A lone phenylalanine stands out among the leucines, alanines and threonines of a largely helical site on the target, a bacterial DUF126 domain-containing protein. The design directed against it is a 70-residue minibinder with three helices. All structures and binding effects described here come from computation, not experiment.

Target: MVYAGPARARRRLREPVRLRGIRRRRSRHARRRRVGRRAVSDAPAAPGSGPLTGRALVAGAAEGAVLYSSEPLSFWGGYDAETGEIIDRRHPLAGRTGAGRIMAIPATRGSSTTTAVLLEAIRRGTAPAAFLTRGPDTFLALAAIVAAQLYDRAPPVIALSPDDFETLSRISRARVEPGGTVLVR

Starting binder: MERSRREGFRAFKALLRRILERVSENFGPDNPEEVEESFKQMVRFLRKQGLSPKEMEKIFESILKAIENQ

Modelled complex:
């Protein structure tokens, strides 16, 4: 069984006019076979309203409140796998609960130790529902792949461009689609 | 008994090497020593869950397939 934590298919994300399960812009030159989409107007998307196109290092669907920080998080010593609380007192997200939420951090820190903590959090049901990172994070991806094989569930892990990642600082909720599209509000 | 364990160990090492190569190709270069250490910690974790070497090998084969299909 391959579920990404408490992810739900039902979403509250807004901007439905382009959300028919296809990505991108395909206005005058937006027809993109690699993203398979509908034609999209040339008008710029409203702030925080357009879908983000990510690379799914680990595919999956998830939805939830966004926990954003521009600072990397060490899962070793910084994430409590029993509770899902961020316990690194110096991290901006300290005291927040990551369980069931969309965690947006640029990368993990202390990469070799991230895997065991994350695997235990996934096993316990206390892991974030998804990870959105600034560019690829190999160790998050590996941990999620192992979890998917071991537990039949794992958070999706989506790499975003630096610009798209920064937009998450103003986003309260997100929905991750298996292809790596991130619908934001 | 000894020969079977040595063959299993060599096959598992070869599988891990292939996974590390594909990780580098598909996710971009990272510190390979840290990636290898992460796999050692994964193996310790799986052993604590009670998995046999053969069960771990099947999991890592599935990981390799998942990486190669992305």
């Amino acid at each position: 069984m391959v579920y990404a934590g408490p992810a739900r298919a039902r979403r509250r994300l807004r901007e439905p006019v382009r959300l028919r399960g296809i990505r991108r812009r395909r206005s005058r030159h937006a027809r993109r076979r690699r993203v398979g989409r509908r034609a999209v107007s040339d008008a710029p998307a409203a702030p925080g309203s357009g879908p983000l196109t990510g690379r799914a290092l680990v595919a999956g669907a998830a939805e939830g409140a966004v926990l954003y920080s521009s600072e990397p998080l060490s899962f070793w010593g910084g994430y409590d796998a029993e509770t899902g609380e961020i316990i690194d007192r110096r991290h901006p997200l300290a005291g927040r609960t990551g369980a069931g939420r969309i965690m947006a951090i640029p990368a993990t820190r202390g990469s070799s130790t991230t895997t065991a903590v994350l695997l235990e959090a996934i096993r316990r049901g206390t892991a974030p529902a998804a990870f959105l990172t600034r560019g690829p994070d190999t160790f998050l991806a590996l941990a999620a792949i192992v979890a998917a094989q071991l537990y039949d569930r794992a958070p999706p892990v989506i790499a975003l461009s630096p610009d798209d990642f920064e937009t998450l600082s103003r986003i309260s909720r997100a929905r991750v689609e298996p292809g790596g599209t991130v619908l934001v509000r | 008994m000894e020969r079977s364990r040595r063959e299993g160990f060599r096959a598992f090492k070869a599988l891990l090497r292939r996974i590390l190569e594909r990780v580098s190709e598909n996710f971009g270069p990272d510190n390979p020593e840290e990636v290898e250490e992460s796999f050692k910690q994964m193996v310790r974790f799986l052993r604590k869950q009670g998995l046999s070497p053969k069960e771990m090998e099947k999991i890592f084969e599935s990981i390799l397939k998942a990486i190669e299909n992305q």

That phenylalanine is the target's Phe139. The binder's second helix runs from it to the target's Leu119 and Leu150, while the first helix reaches Thr138 and the third lies along Ile145, Val146 and Gln149. Each variant carries one or two binder swaps and is compared with the template, the best design up to that point.

## Variant 1

I63V/K65E is predicted to bind much better than the starting design and becomes the template. In the third helix, Val63 keeps the isoleucine's contacts with the target's Ile145 and Val146 and adds Gln149, while binder Met42 gains the target's Leu119. Position 65 has no lasting target contact before or after. The smaller valine may let the helices settle closer, but neither swap is tested alone.

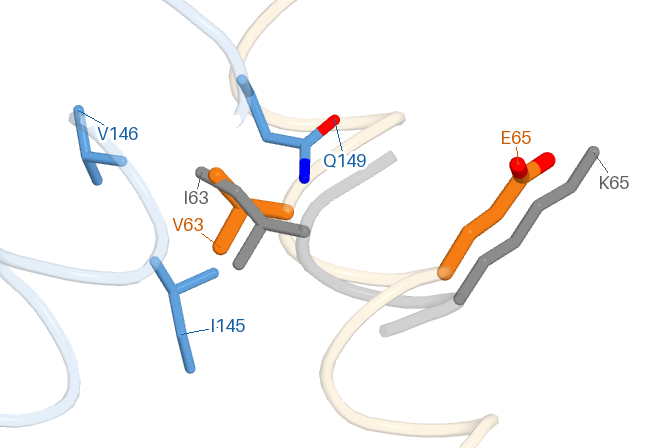
I63V/K65E beside the target's Ile145, Val146 and Gln149, with old side chains gray, new ones orange and target residues blue. Each close-up shows one of several predicted models, with close polar atoms joined by dashes; the discussion ignores those that don't recur across predictions.

## Variant 2

F27D/S38F is expected to be a far weaker binder. In the template, Phe27 of the first helix covers the target's Leu57, Thr138, Ala141 and Ile145. Ser38, in the second, meets Ser112 and Phe139 and hydrogen-bonds to Thr115. The variant cannot be placed reliably; a charge on a nonpolar patch and a ring in a serine's space are both plausible causes.

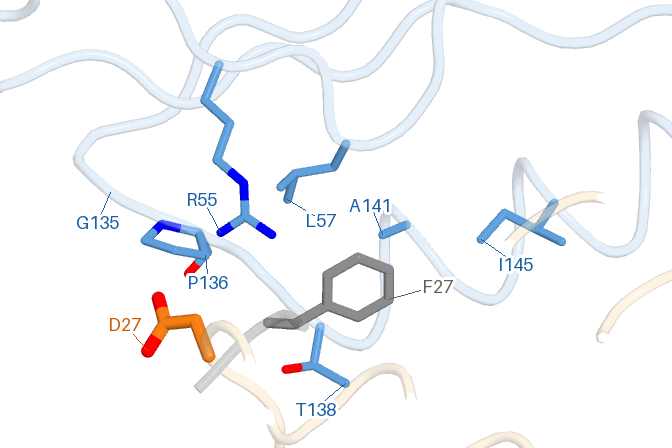
F27D overlaid on the template's pose, near the target's Leu57, Thr138, Ala141 and Ile145.

## Variant 3

With S62Q, predicted binding is essentially unchanged, so the template stays. Serine and glutamine at this third-helix position both touch the target's Gln149, and the longer side chain finds no further partner.

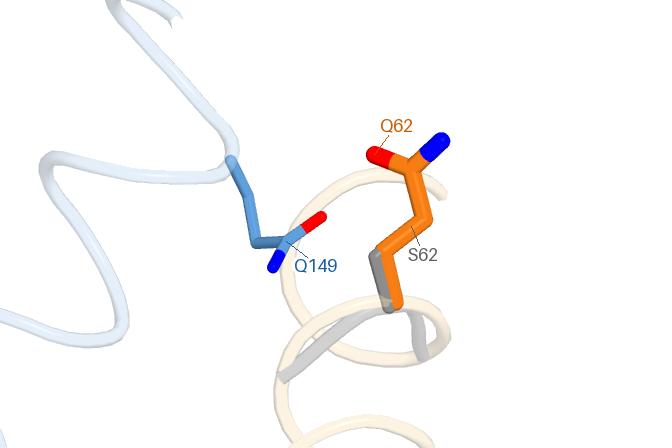
S62Q next to the target's Gln149.

## Variant 4

E34A/V35G is predicted to bind far worse. In the template's second helix, Glu34 hydrogen-bonds to the target's Ser111 and Val35 rests against Phe139. The swaps remove the groups responsible, and no dependable binding position emerges. Glycine may also loosen the helix.

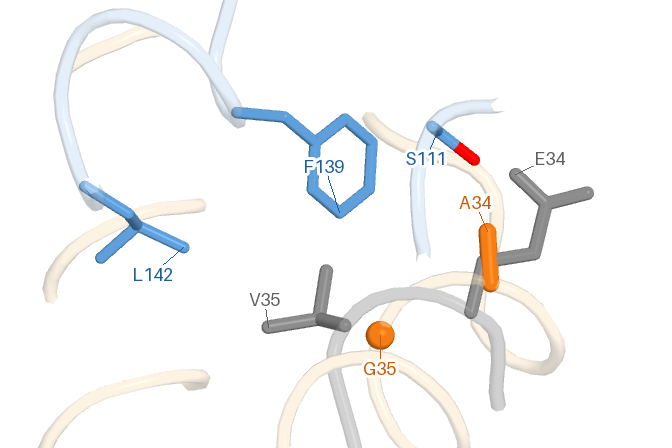
E34A/V35G overlaid on the template's pose, with the target's Ser111, Phe139 and Leu142.

## Variant 5

S38V alone yields a much weaker expected binder. Valine still touches the target's Ser112, Thr115 and Phe139, but cannot form the serine's hydrogen bond to Thr115. The binder shifts, and its Met42 loses the target's Leu119. This spot seems too tight for a branched or bulky side chain, which would also fit variant 2.

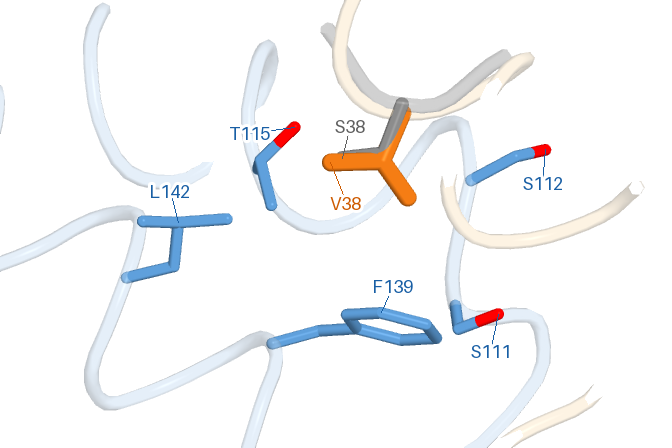
S38V among the target's Ser112, Thr115 and Phe139, with the old binder overlaid on the new pose.

## Variant 6

F27L/I59V is also predicted to bind much worse. Leu27 only grazes the target's Pro136 and Thr138, giving up the patch that the ring covered. In the third helix, Val59 merely brushes the target's Gln149 and Leu150, both of which isoleucine contacted firmly. Both swaps keep nonpolar character, so lost reach is the likely problem.

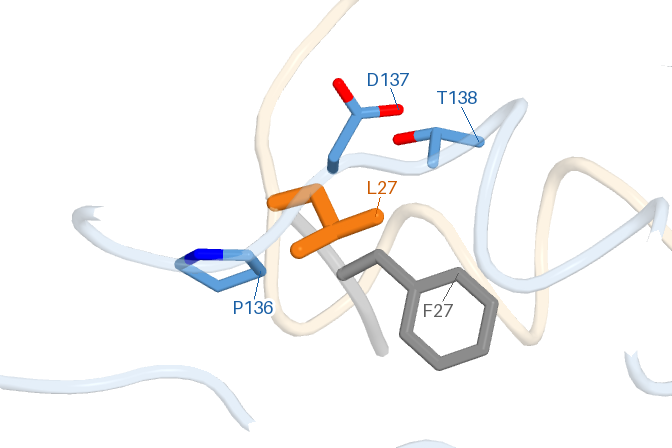
F27L near the target's Pro136 and Thr138, with the old binder overlaid on the new pose.

## Variant 7

L46M is expected to be a stronger binder and is carried forward. Both side chains lie against the target's Leu150 from the second helix. The contacts do not explain the gain, though flexible methionine may fit more closely. Binder Ser38 loses its hydrogen bond to the target's Thr115, suggesting that small size matters more there than the bond.

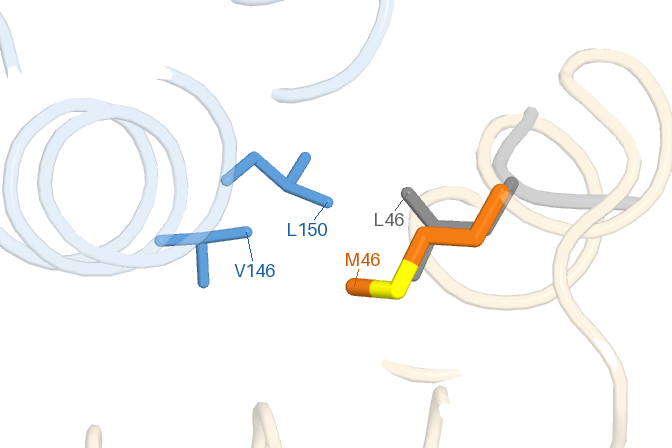
L46M with the target's Val146 and Leu150.

## Variant 8

I59V/S62V is predicted to bind worse than the new template. Val59 trades the target's Leu150 for Val146 while keeping Gln149, which Val62 also touches, as serine did. Binder Phe27 loses the target's Ile145 and Val63 loses Val146, and contacts gained elsewhere evidently do not compensate. Valine at 59 again accompanies a decline, though never alone.

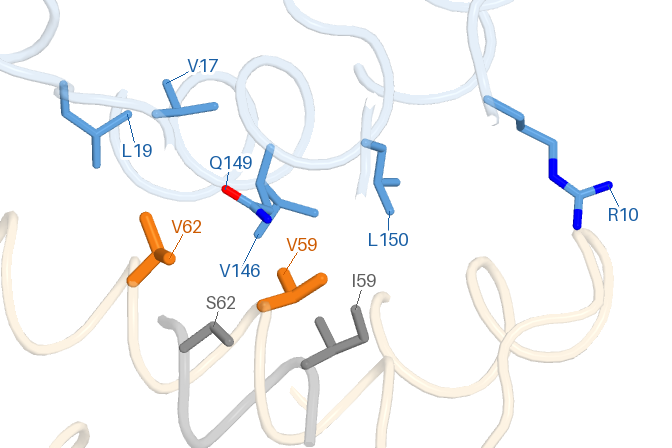
I59V/S62V beside the target's Val146, Gln149 and Leu150.

## Variant 9

For F27M/Q49S, the expectation is a far weaker binder. Methionine replaces the ring that spanned the target's Leu57 to Ile145 patch, and the complex can no longer be modelled with confidence. Gln49, in the second helix, only skimmed the target's Tyr3, Glu120 and Arg123, making the loss of Phe27 the likelier cause.

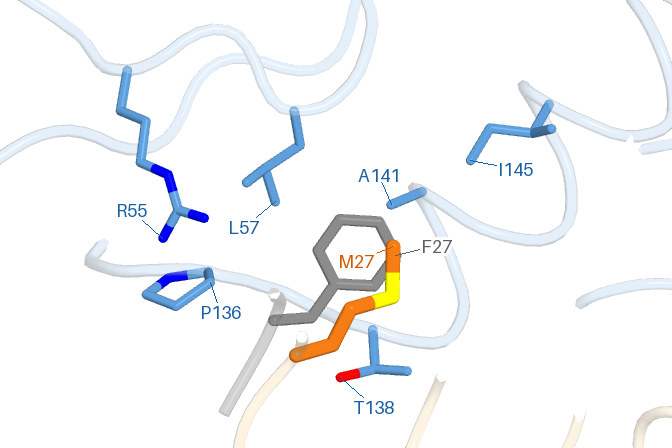
F27M near the target's Leu57, Thr138, Ala141 and Ile145.

## Variant 10

V23I/S62D is predicted to bind worse. In the first helix, Ile23 firms up valine's marginal contact with the target's Leu142, but binder Phe27 loses the target's Ile145. Asp62 keeps the contact with Gln149 on the target. Either the added bulk or the new charge could be responsible.

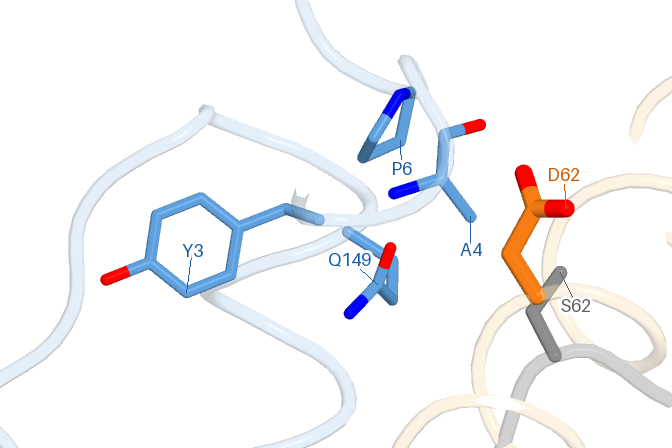
S62D with the target's Gln149, Tyr3 and Pro6.

## Variant 11

G28Q/F45Y is expected to be a stronger binder, and both swaps enter the template. In the second helix, Tyr45 preserves the ring's contacts with the target's Leu119 and Glu120 and adds hydrogen bonds to Glu120 and Tyr151. A hydroxyl suits this border between nonpolar and polar surface. In the loop, Gln28 gives up glycine's faint contact with the target's Thr138. Tyrosine is the more obvious contributor, but is not tested separately.

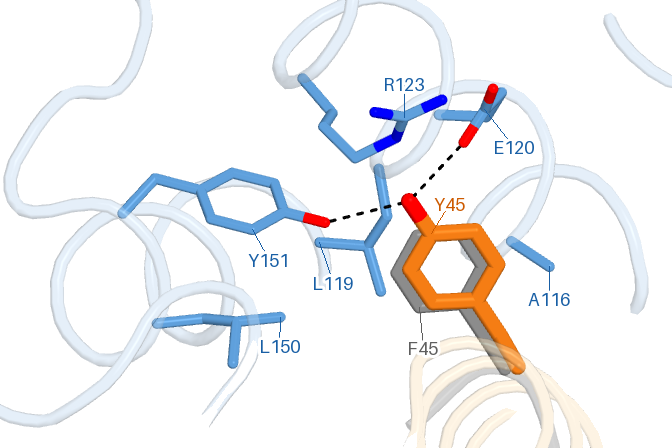
F45Y among the target's Leu119, Glu120 and Tyr151.

## Variant 12

P29T is predicted to bind worse. Proline and threonine both touch the target's Thr138, while binder Val23 loses the target's Leu142 and Met42 gains it. These contacts offer no clear explanation; proline may help by stiffening the loop between the first two helices.

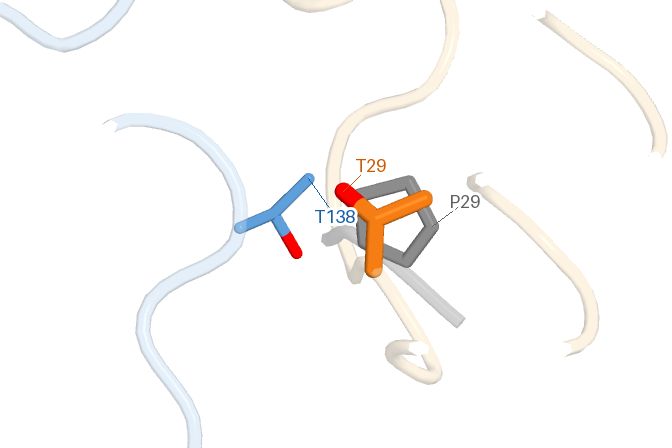
P29T against the target's Thr138.

## Variant 13

M46F/S62Y gives a weaker expected binder. Both rings extend their reach on the target, Phe46 adding Val146 to Leu150 and Tyr62 adding Ile145 to Gln149. However, the binder moves: its Val23, Ser38 and Val63 lose the target's Leu142, Thr115 and Val146, respectively. The extra bulk probably disturbs the existing fit.

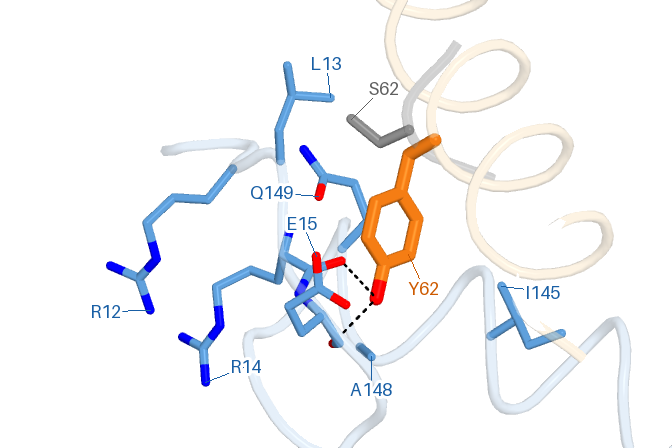
S62Y beside the target's Ile145, Ala148 and Gln149.

## Variant 14

E37N/Q70W is predicted to bind worse. In the second helix, Asn37 retains little of glutamate's contact with the target's Ser112. Terminal Trp70 keeps a hydrogen bond to the target's Leu57 backbone and spreads over Leu57, Ala141, Leu142 and Ile145. Meanwhile, binder Phe27 loses the target's Thr138, and Val63 loses Val146 and Gln149. Tryptophan may crowd these neighbours, although Asn37 could share the blame.

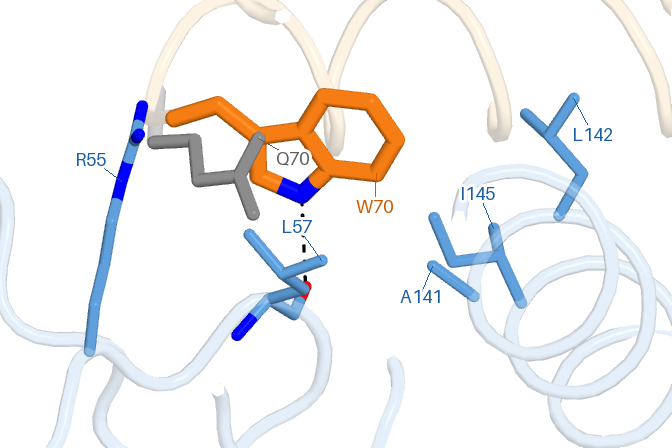
Q70W near the target's Leu57, Ala141, Leu142 and Ile145, with the old binder overlaid on the new pose.

## Variant 15

S62N is expected to bind about as well as the template, which is retained. Asparagine keeps the contact with the target's Gln149. Binder Gln41 and Gln70 lose their links to the target's Thr113 and Leu57 without apparent cost. As in variant 3, a neutral amide is tolerated here.

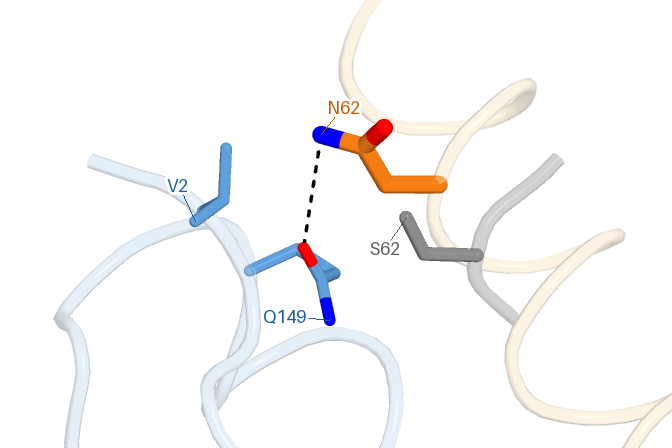
S62N with the target's Gln149 and Val2.

## Variant 16

Y45R is predicted to bind far worse. Arginine still touches the target's Leu119 and forms a salt bridge with Glu120, but loses tyrosine's hydrogen bond to Tyr151, which binder Gln49 takes up. The charge pair apparently cannot replace a flat, rigid ring against this surface.

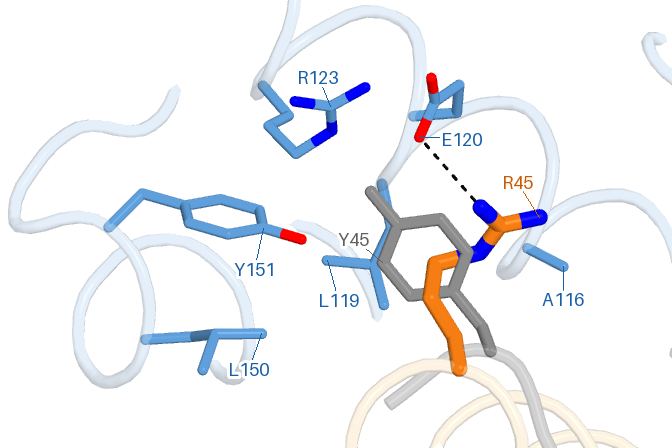
Y45R among the target's Leu119, Glu120, Arg123 and Tyr151.

## What the predictions favor

The best design is variant 11, which carries G28Q/F45Y/L46M/I63V/K65E. It has a confidently modelled interface and is predicted to bind much better than the starting design.

Final binder: MERSRREGFRAFKALLRRILERVSENFQPDNPEEVEESFKQMVRYMRKQGLSPKEMEKIFESVLEAIENQ

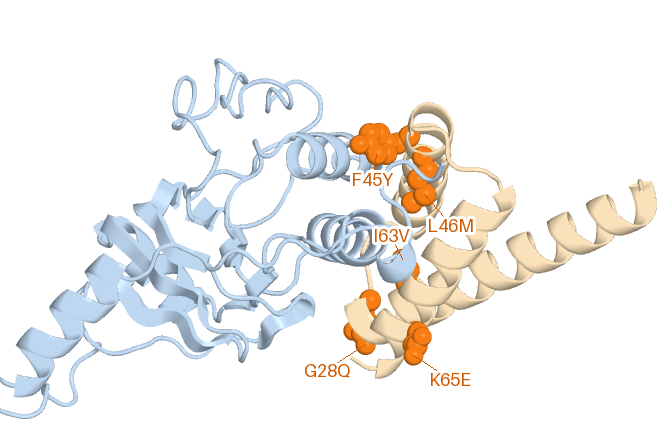
The final complex, with the target pale blue, the binder pale orange and side chains that differ from the start as orange spheres.

The predictions favor an aromatic ring at each end of the interface: binder Phe27 over the target's Leu57, Thr138 and Ala141, and binder Tyr45 against Leu119, bonding to Glu120 and Tyr151. Between them, the target's Leu142, Ile145, Val146 and Leu150 suit nonpolar side chains, supplied by the binder's Val23, Phe39, Met42, Met46, Ile59 and Val63. Around the target's Phe139 and Thr138, the preference is for a small serine at binder position 38, with Glu34, Val35 and Pro29 retained. Position 62 accepts serine or a neutral amide.

The single swaps to avoid are valine at 38, arginine at 45 and threonine at 29. Paired swaps also argue against replacing Phe27, trimming positions 34 and 35, shortening Ile59, or adding rings at 46, 62 or 70, though their individual effects remain unresolved. Added contacts are not enough when they displace those already in place.